How do you grip a surface made mostly of loops, where exposed backbone and charged side chains sit right beside hydrophobic ones? A binder has to cover the greasy parts without leaving the polar groups stranded. That is the problem posed by this site on a GntR family transcriptional regulator from Micrococcales, and the binder here is a nanobody. All structures are predicted, and every binding outcome is computed from them rather than measured.

Target, possibly a single domain: MSTQISVDLEAATAPYEQIRSQIAALINLGELAPGNRLPTVRALATDLGVAAGTVARAYKELEAEGLISSRRRAGTVVSERPGSADT

Starting nanobody: QVQLQESGGGLEQAGDSLRLSCAASGLTLILYGMGWFRQAPGKEREFVAYIDSGDGSTYYTNSVKGRFTISRDNAKNTVYLQMNSLKPEDTAVYYCARLRGNYYATYTEGYAYWGQGTQVTVSS

Numbering is sequential along each chain and follows no antibody scheme. Mutations are always in the nanobody, and target residues are marked as such. At the start, CDR1 lies along the target's N-terminal segment and a hydrophobic patch, CDR2 meets target R37, and CDR3 reaches target E31. Each trial is compared with the parent, meaning the best design so far.

Trial 1 is T28P/I30L/S53R. In CDR1, T28 hydrogen-bonds to the backbone of target T3 and I5, while I30 rests against target P39, A43 and D47. S53 in CDR2 bonds to the backbone of target R37. The variant ranks far worse and cannot be placed reliably. Proline has no backbone NH to donate, and the new arginine may repel target R37, though neither effect is isolated.

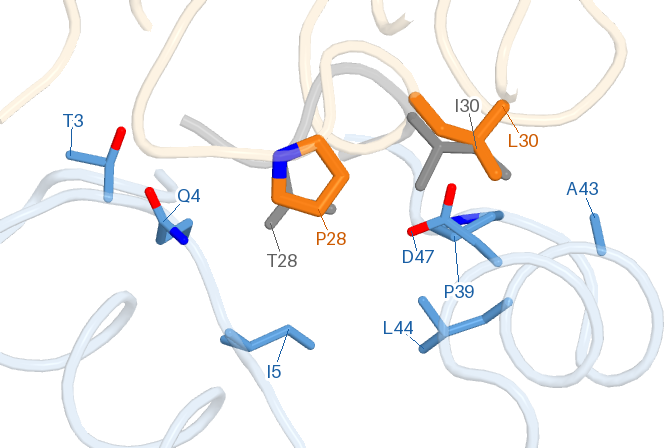
I30L and T28P overlaid on the parent's pose near target T3, I5 and P39, with old side chains gray, new ones orange and target residues blue. In every panel, a dashed line is a polar contact in that particular model; a bond that most other predictions lack is treated as absent in the text.

Trial 2 makes L27I/D55E/Y113L. L27 touches target T3, D55 forms a salt bridge with target R37, and Y113 in CDR3 hydrogen-bonds to target E31. Predicted binding is reduced, and the pose becomes uncertain. Leucine cannot replace the tyrosine's hydrogen bond, although the two conservative swaps may also contribute.

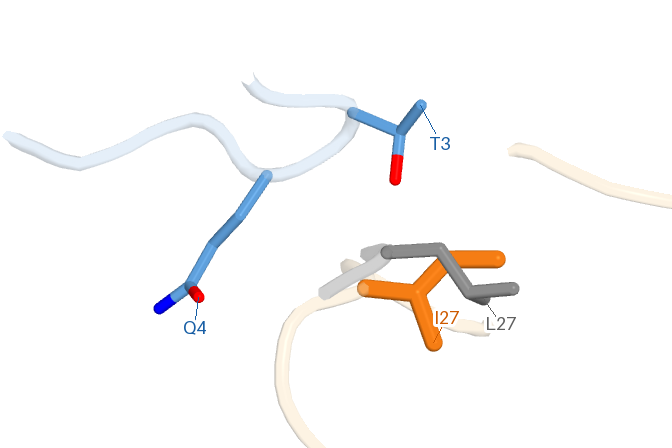
L27I beside target T3 and Q4.

In trial 3, L27F/D52W/R98I changes the leucine against target T3 and both ends of the charged interface: D52 pairs with target R37, and R98 with target E31. Computed binding goes down sharply, with no dependable pose. A likely cause is that both target charges now face side chains unable to balance them.

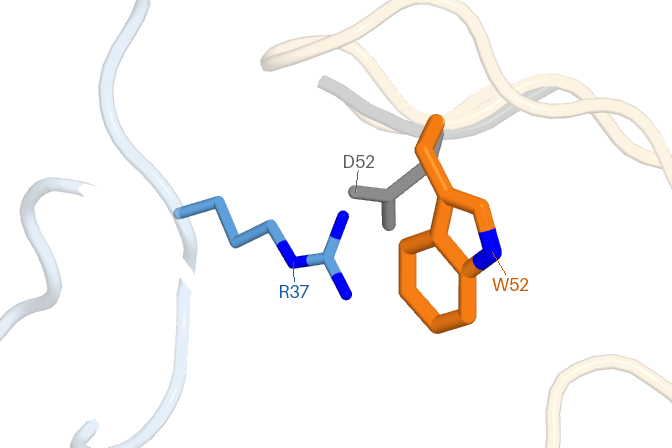
D52W overlaid on the parent's pose, with target R37.

Trial 4 is L27M/N102R/A105P. L27 still contacts target T3, N102 in CDR3 lies against target P34, and A105 has no stable contact. The combination is predicted to strengthen binding and becomes the parent. R102 forms a salt bridge with target E80, M27 only grazes target T3 and Q4, and P105 stays clear. I30 also gains contact with target L44, while Y32 loses its bond to the backbone of target T3. The new bridge might help, as might a CDR3 stiffened by proline.

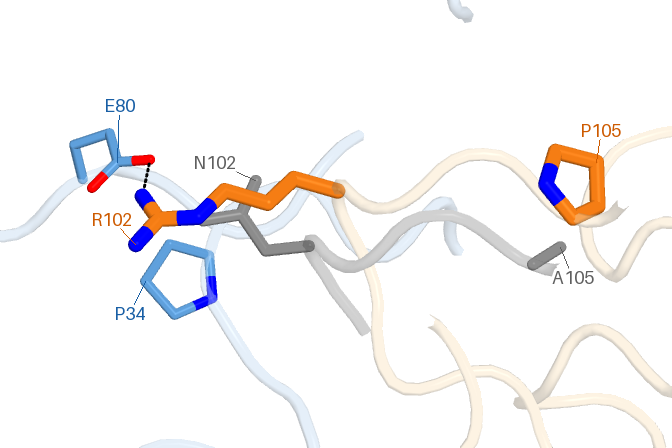
N102R and A105P, with target P34 and E80.

Trial 5 tries I30T/Y32F/R100I. I30 sits among target P39, A43, L44 and D47, Y32 leans on target L32, and R100 brushes target A33 and N36. This ranks much worse, and the model cannot settle on a pose. Threonine puts a hydroxyl into a largely nonpolar patch, which is my first suspect, but losing the tyrosine hydroxyl could matter too.

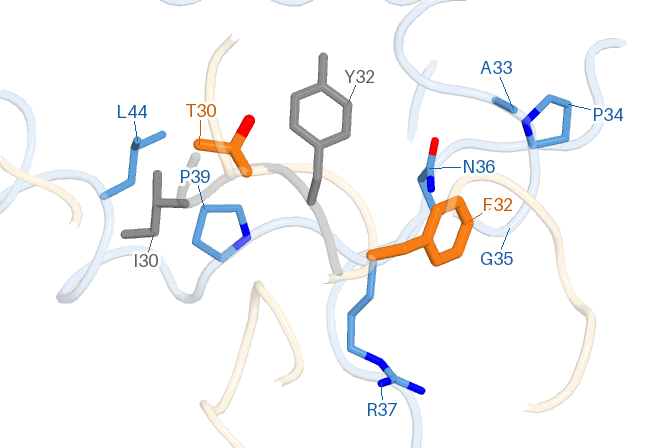
I30T and Y32F overlaid on the parent's pose, near target P34, R37, P39 and L44.

Trial 6, M27L/R100N/R102N, replaces the methionine grazing target T3 and Q4, the arginine near target A33 and N36, and the arginine paired with target E80. Predicted binding is essentially unchanged, so the parent stays. L27 keeps the light contact, N100 has no lasting partner, and N102 skims target P34. The E80 bridge therefore looks dispensable.

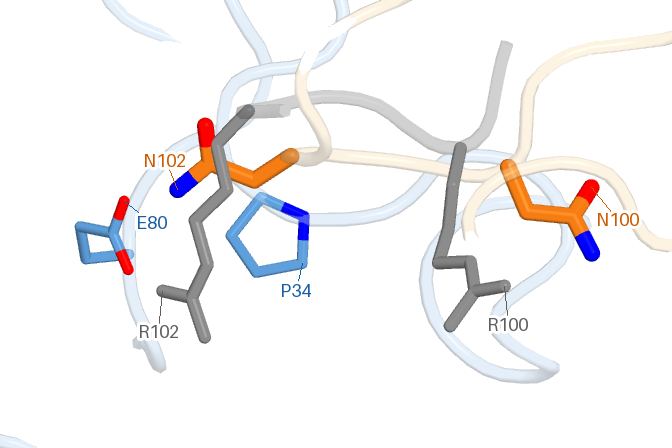
R102N and R100N, with target P34 and E80.

Trial 7 rewrites part of CDR2 with D52P/S53G/G54E. D52 and S53 hold the side chain and backbone of target R37, and G54 lies lightly along target R37 to T40. Predicted binding falls a long way, and no trustworthy pose emerges. Both holds on the arginine are disturbed, and moving a glycine while adding a proline may reshape the loop.

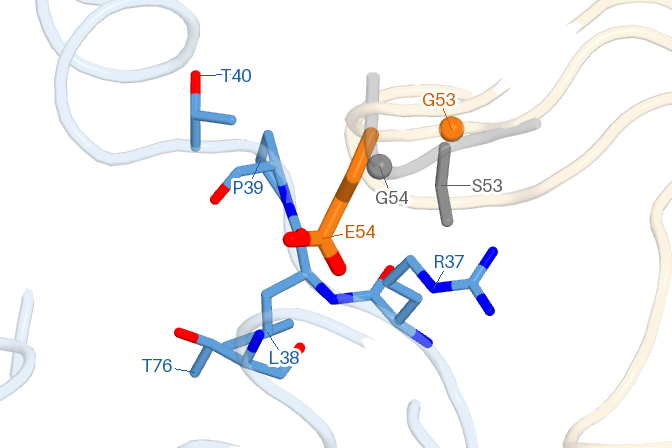
G54E and S53G overlaid on the parent's pose, beside target R37 to T40.

Trial 8 is M27L/G54F/A112K. M27 and G54 make only glancing contacts, with target T3 and Q4 and with target R37 to T40 respectively, and A112 has no regular partner. The variant ranks worse. Yet F54 meets target R37, T40 and G75 and makes a backbone hydrogen bond to that threonine, K112 pairs with target E31, and L27 behaves like the methionine. These contacts do not explain the loss, and they show why a busier interface need not rank better.

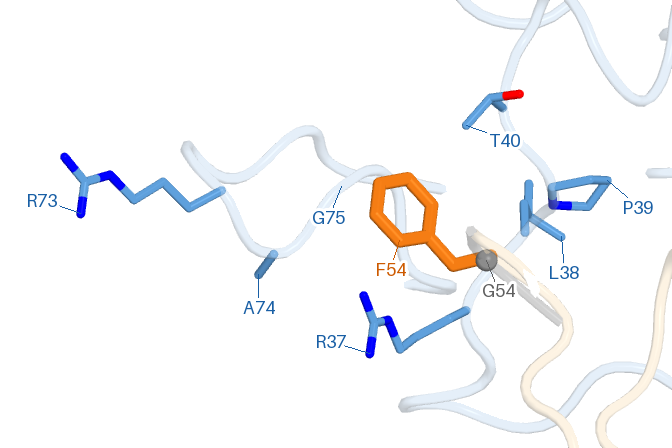
G54F with target R37, T40 and G75.

For trial 9, S53N/G54V/E109S, the old residues are the serine bonded to the backbone of target R37, the lightly touching glycine beside it, and a CDR3 glutamate with no steady contact. Computed binding goes up, making this the new parent. N53 keeps the backbone bond, V54 settles against target R37, and S109 remains free. Elsewhere, Y32 bonds to the backbone of target E31 and Y113 closes against that residue, while T28 loses side-chain packing with target I5. Valine may suit the aliphatic stem of the arginine, though the credit belongs to the set.

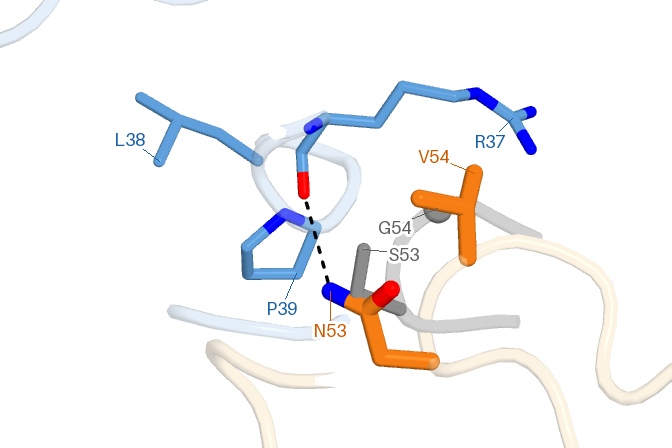
S53N and G54V beside target R37, L38 and P39.

Trial 10 makes M27L/N53W/R102G, changing the light contact with target T3 and Q4, the bond to the backbone of target R37, and the bridge to target E80. It is predicted to weaken binding greatly, and the placement is unreliable. Since trial 6 tolerates M27L and the loss of that bridge, suspicion falls mainly on the bulky tryptophan.

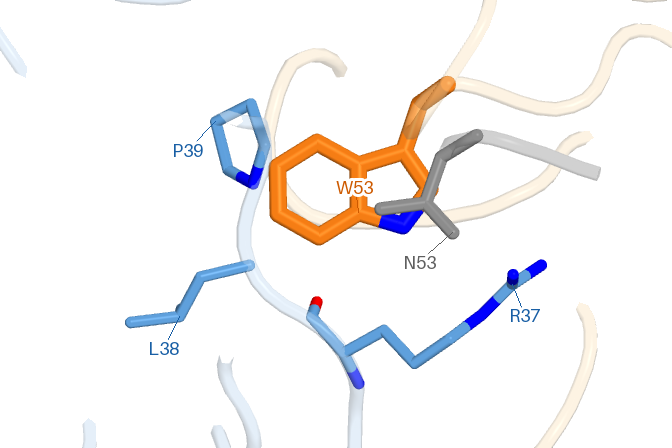
N53W beside target R37, L38 and P39.

Trial 11 is M27L/T28S/R102D. M27 skims the target's N-terminal segment, T28 bonds to the backbone of target I5, and R102 pairs with target E80. The result ranks far worse, without a credible pose. Serine keeps the hydroxyl but lacks the methyl that may orient it, and aspartate could repel target E80.

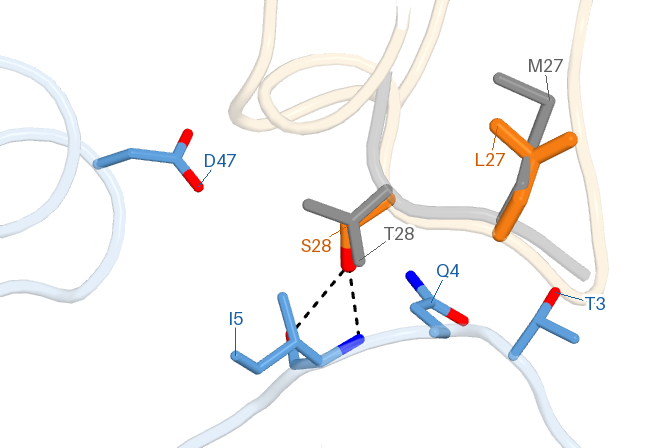
T28S and M27L near target T3, Q4 and I5.

In trial 12, L31Q/Y32R alters CDR1 alone. L31 nestles against target I5, L32 and P39, while Y32 contacts target L32 and bonds to the backbone of target E31. Predicted binding is greatly reduced, and the pose is left in doubt. Both replacements are strongly polar, so they probably cover this hydrophobic surface poorly.

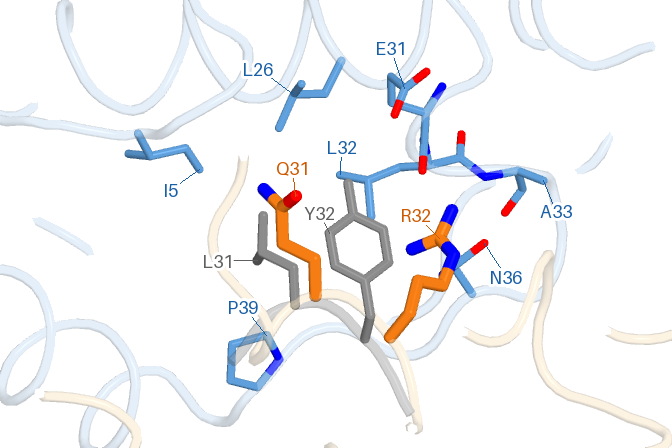
L31Q and Y32R overlaid on the parent's pose, near target I5, E31, L32 and P39.

Trial 13 tries M27L/V54A/R102G, at the positions touching target T3 and Q4, R37, and E80 respectively. Computed binding goes down. L27 rests on target T3, A54 still meets target R37, and G102 grazes target P34. Contacts grow along the target's N-terminal segment, but L31, Y32 and Y113 lose some of their hold on target E31 and L32, which may be the poorer trade. M27L and R102G also appear in trial 10, so the much larger loss there points again to N53W.

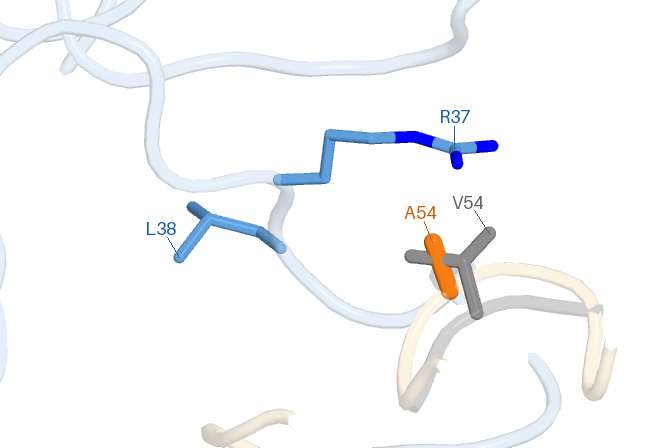
V54A beside target R37 and L38.

Trial 14 is T28N/V54S/R102Y. T28 bonds to the backbone of target I5, V54 lies against target R37, and R102 bridges to target E80. This ranks much worse and gives no reliable pose. Asparagine may miss the threonine's bonding geometry, and serine offers little nonpolar surface, but the tyrosine cannot be cleared either.

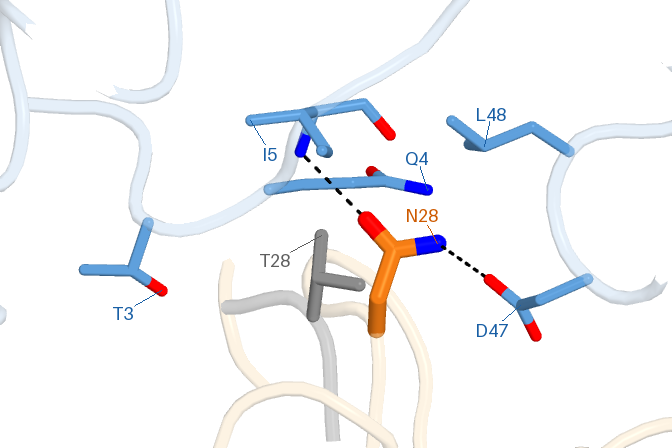
T28N near target T3, Q4 and I5.

Trial 15 makes G33A/Y104D, in CDR1 and CDR3, where neither residue touches the target consistently. Predicted binding is improved, and the variant becomes the parent. The new residues make no stable contact either, so direct contacts cannot account for the gain. Alanine might restrict the backbone next to Y32, but that is conjecture.

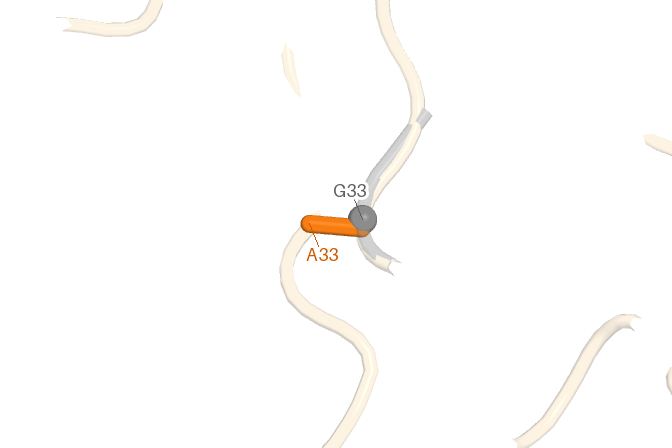
G33A, with no target residue close enough to draw.

Trial 16 is D55L/L99F. By now D55 only brushes target R37, and L99 in CDR3 is in faint contact with target N36. The pair is predicted to weaken binding. Neither replacement keeps a steady contact. Removing a negative charge near target R37 could cost something even without a close salt bridge, or phenylalanine could disturb CDR3.

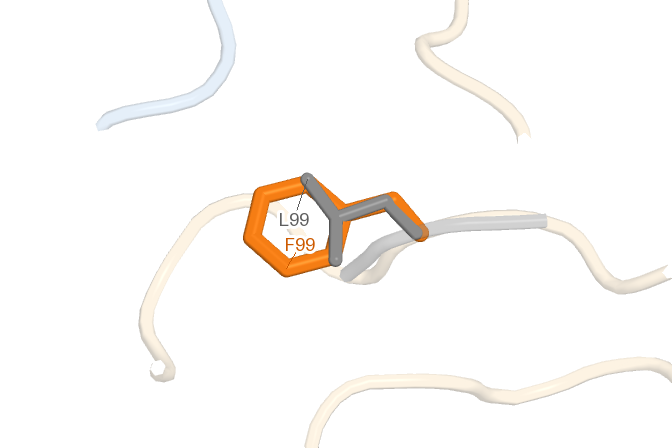
L99F, with no target residue close enough to draw.

The best design overall comes from trial 15 and carries L27M/G33A/S53N/G54V/N102R/Y104D/A105P/E109S. It ranks far better than the start, and its interface is predicted with confidence.

Final nanobody: QVQLQESGGGLEQAGDSLRLSCAASGMTLILYAMGWFRQAPGKEREFVAYIDNVDGSTYYTNSVKGRFTISRDNAKNTVYLQMNSLKPEDTAVYYCARLRGRYDPTYTSGYAYWGQGTQVTVSS

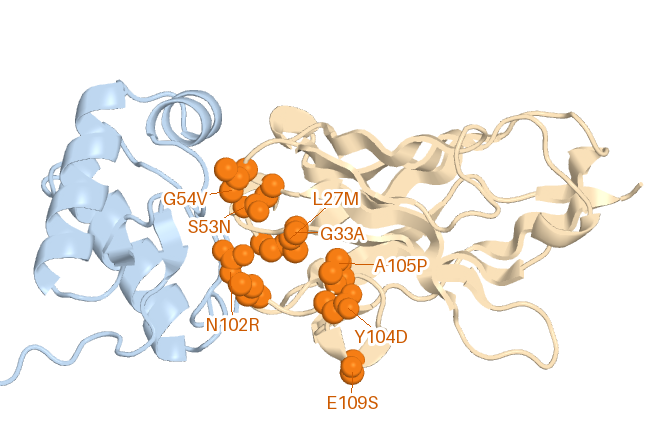
The final complex, with the target pale blue, the nanobody pale orange, and side chains that differ from the start as orange spheres.

So what does this target want? The predictions favor a CDR1 that first hydrogen-bonds to exposed backbone, with G26 meeting target T3 and T28 meeting target I5. The same loop then supplies hydrophobic cover, with I30 against target P39, A43 and L44, and L31 and Y32 against target L32. Target R37 is best served by an acid at 52, a small hydrogen-bonding residue at 53 and a compact nonpolar one such as valine at 54. Target E31 takes a positive charge from R98 and hydrogen bonds from Y32 and Y113.

Positions 27, 100 and 102 look more negotiable, and the bridge to target E80 is not among the final design's main contacts. The predictions disfavor replacing T28, putting polar residues at 30 or 31, adding bulk at 53 or 54, and removing the charges at 52 and 98. Because every trial combines mutations, these preferences are firmer for the patches than for any single position.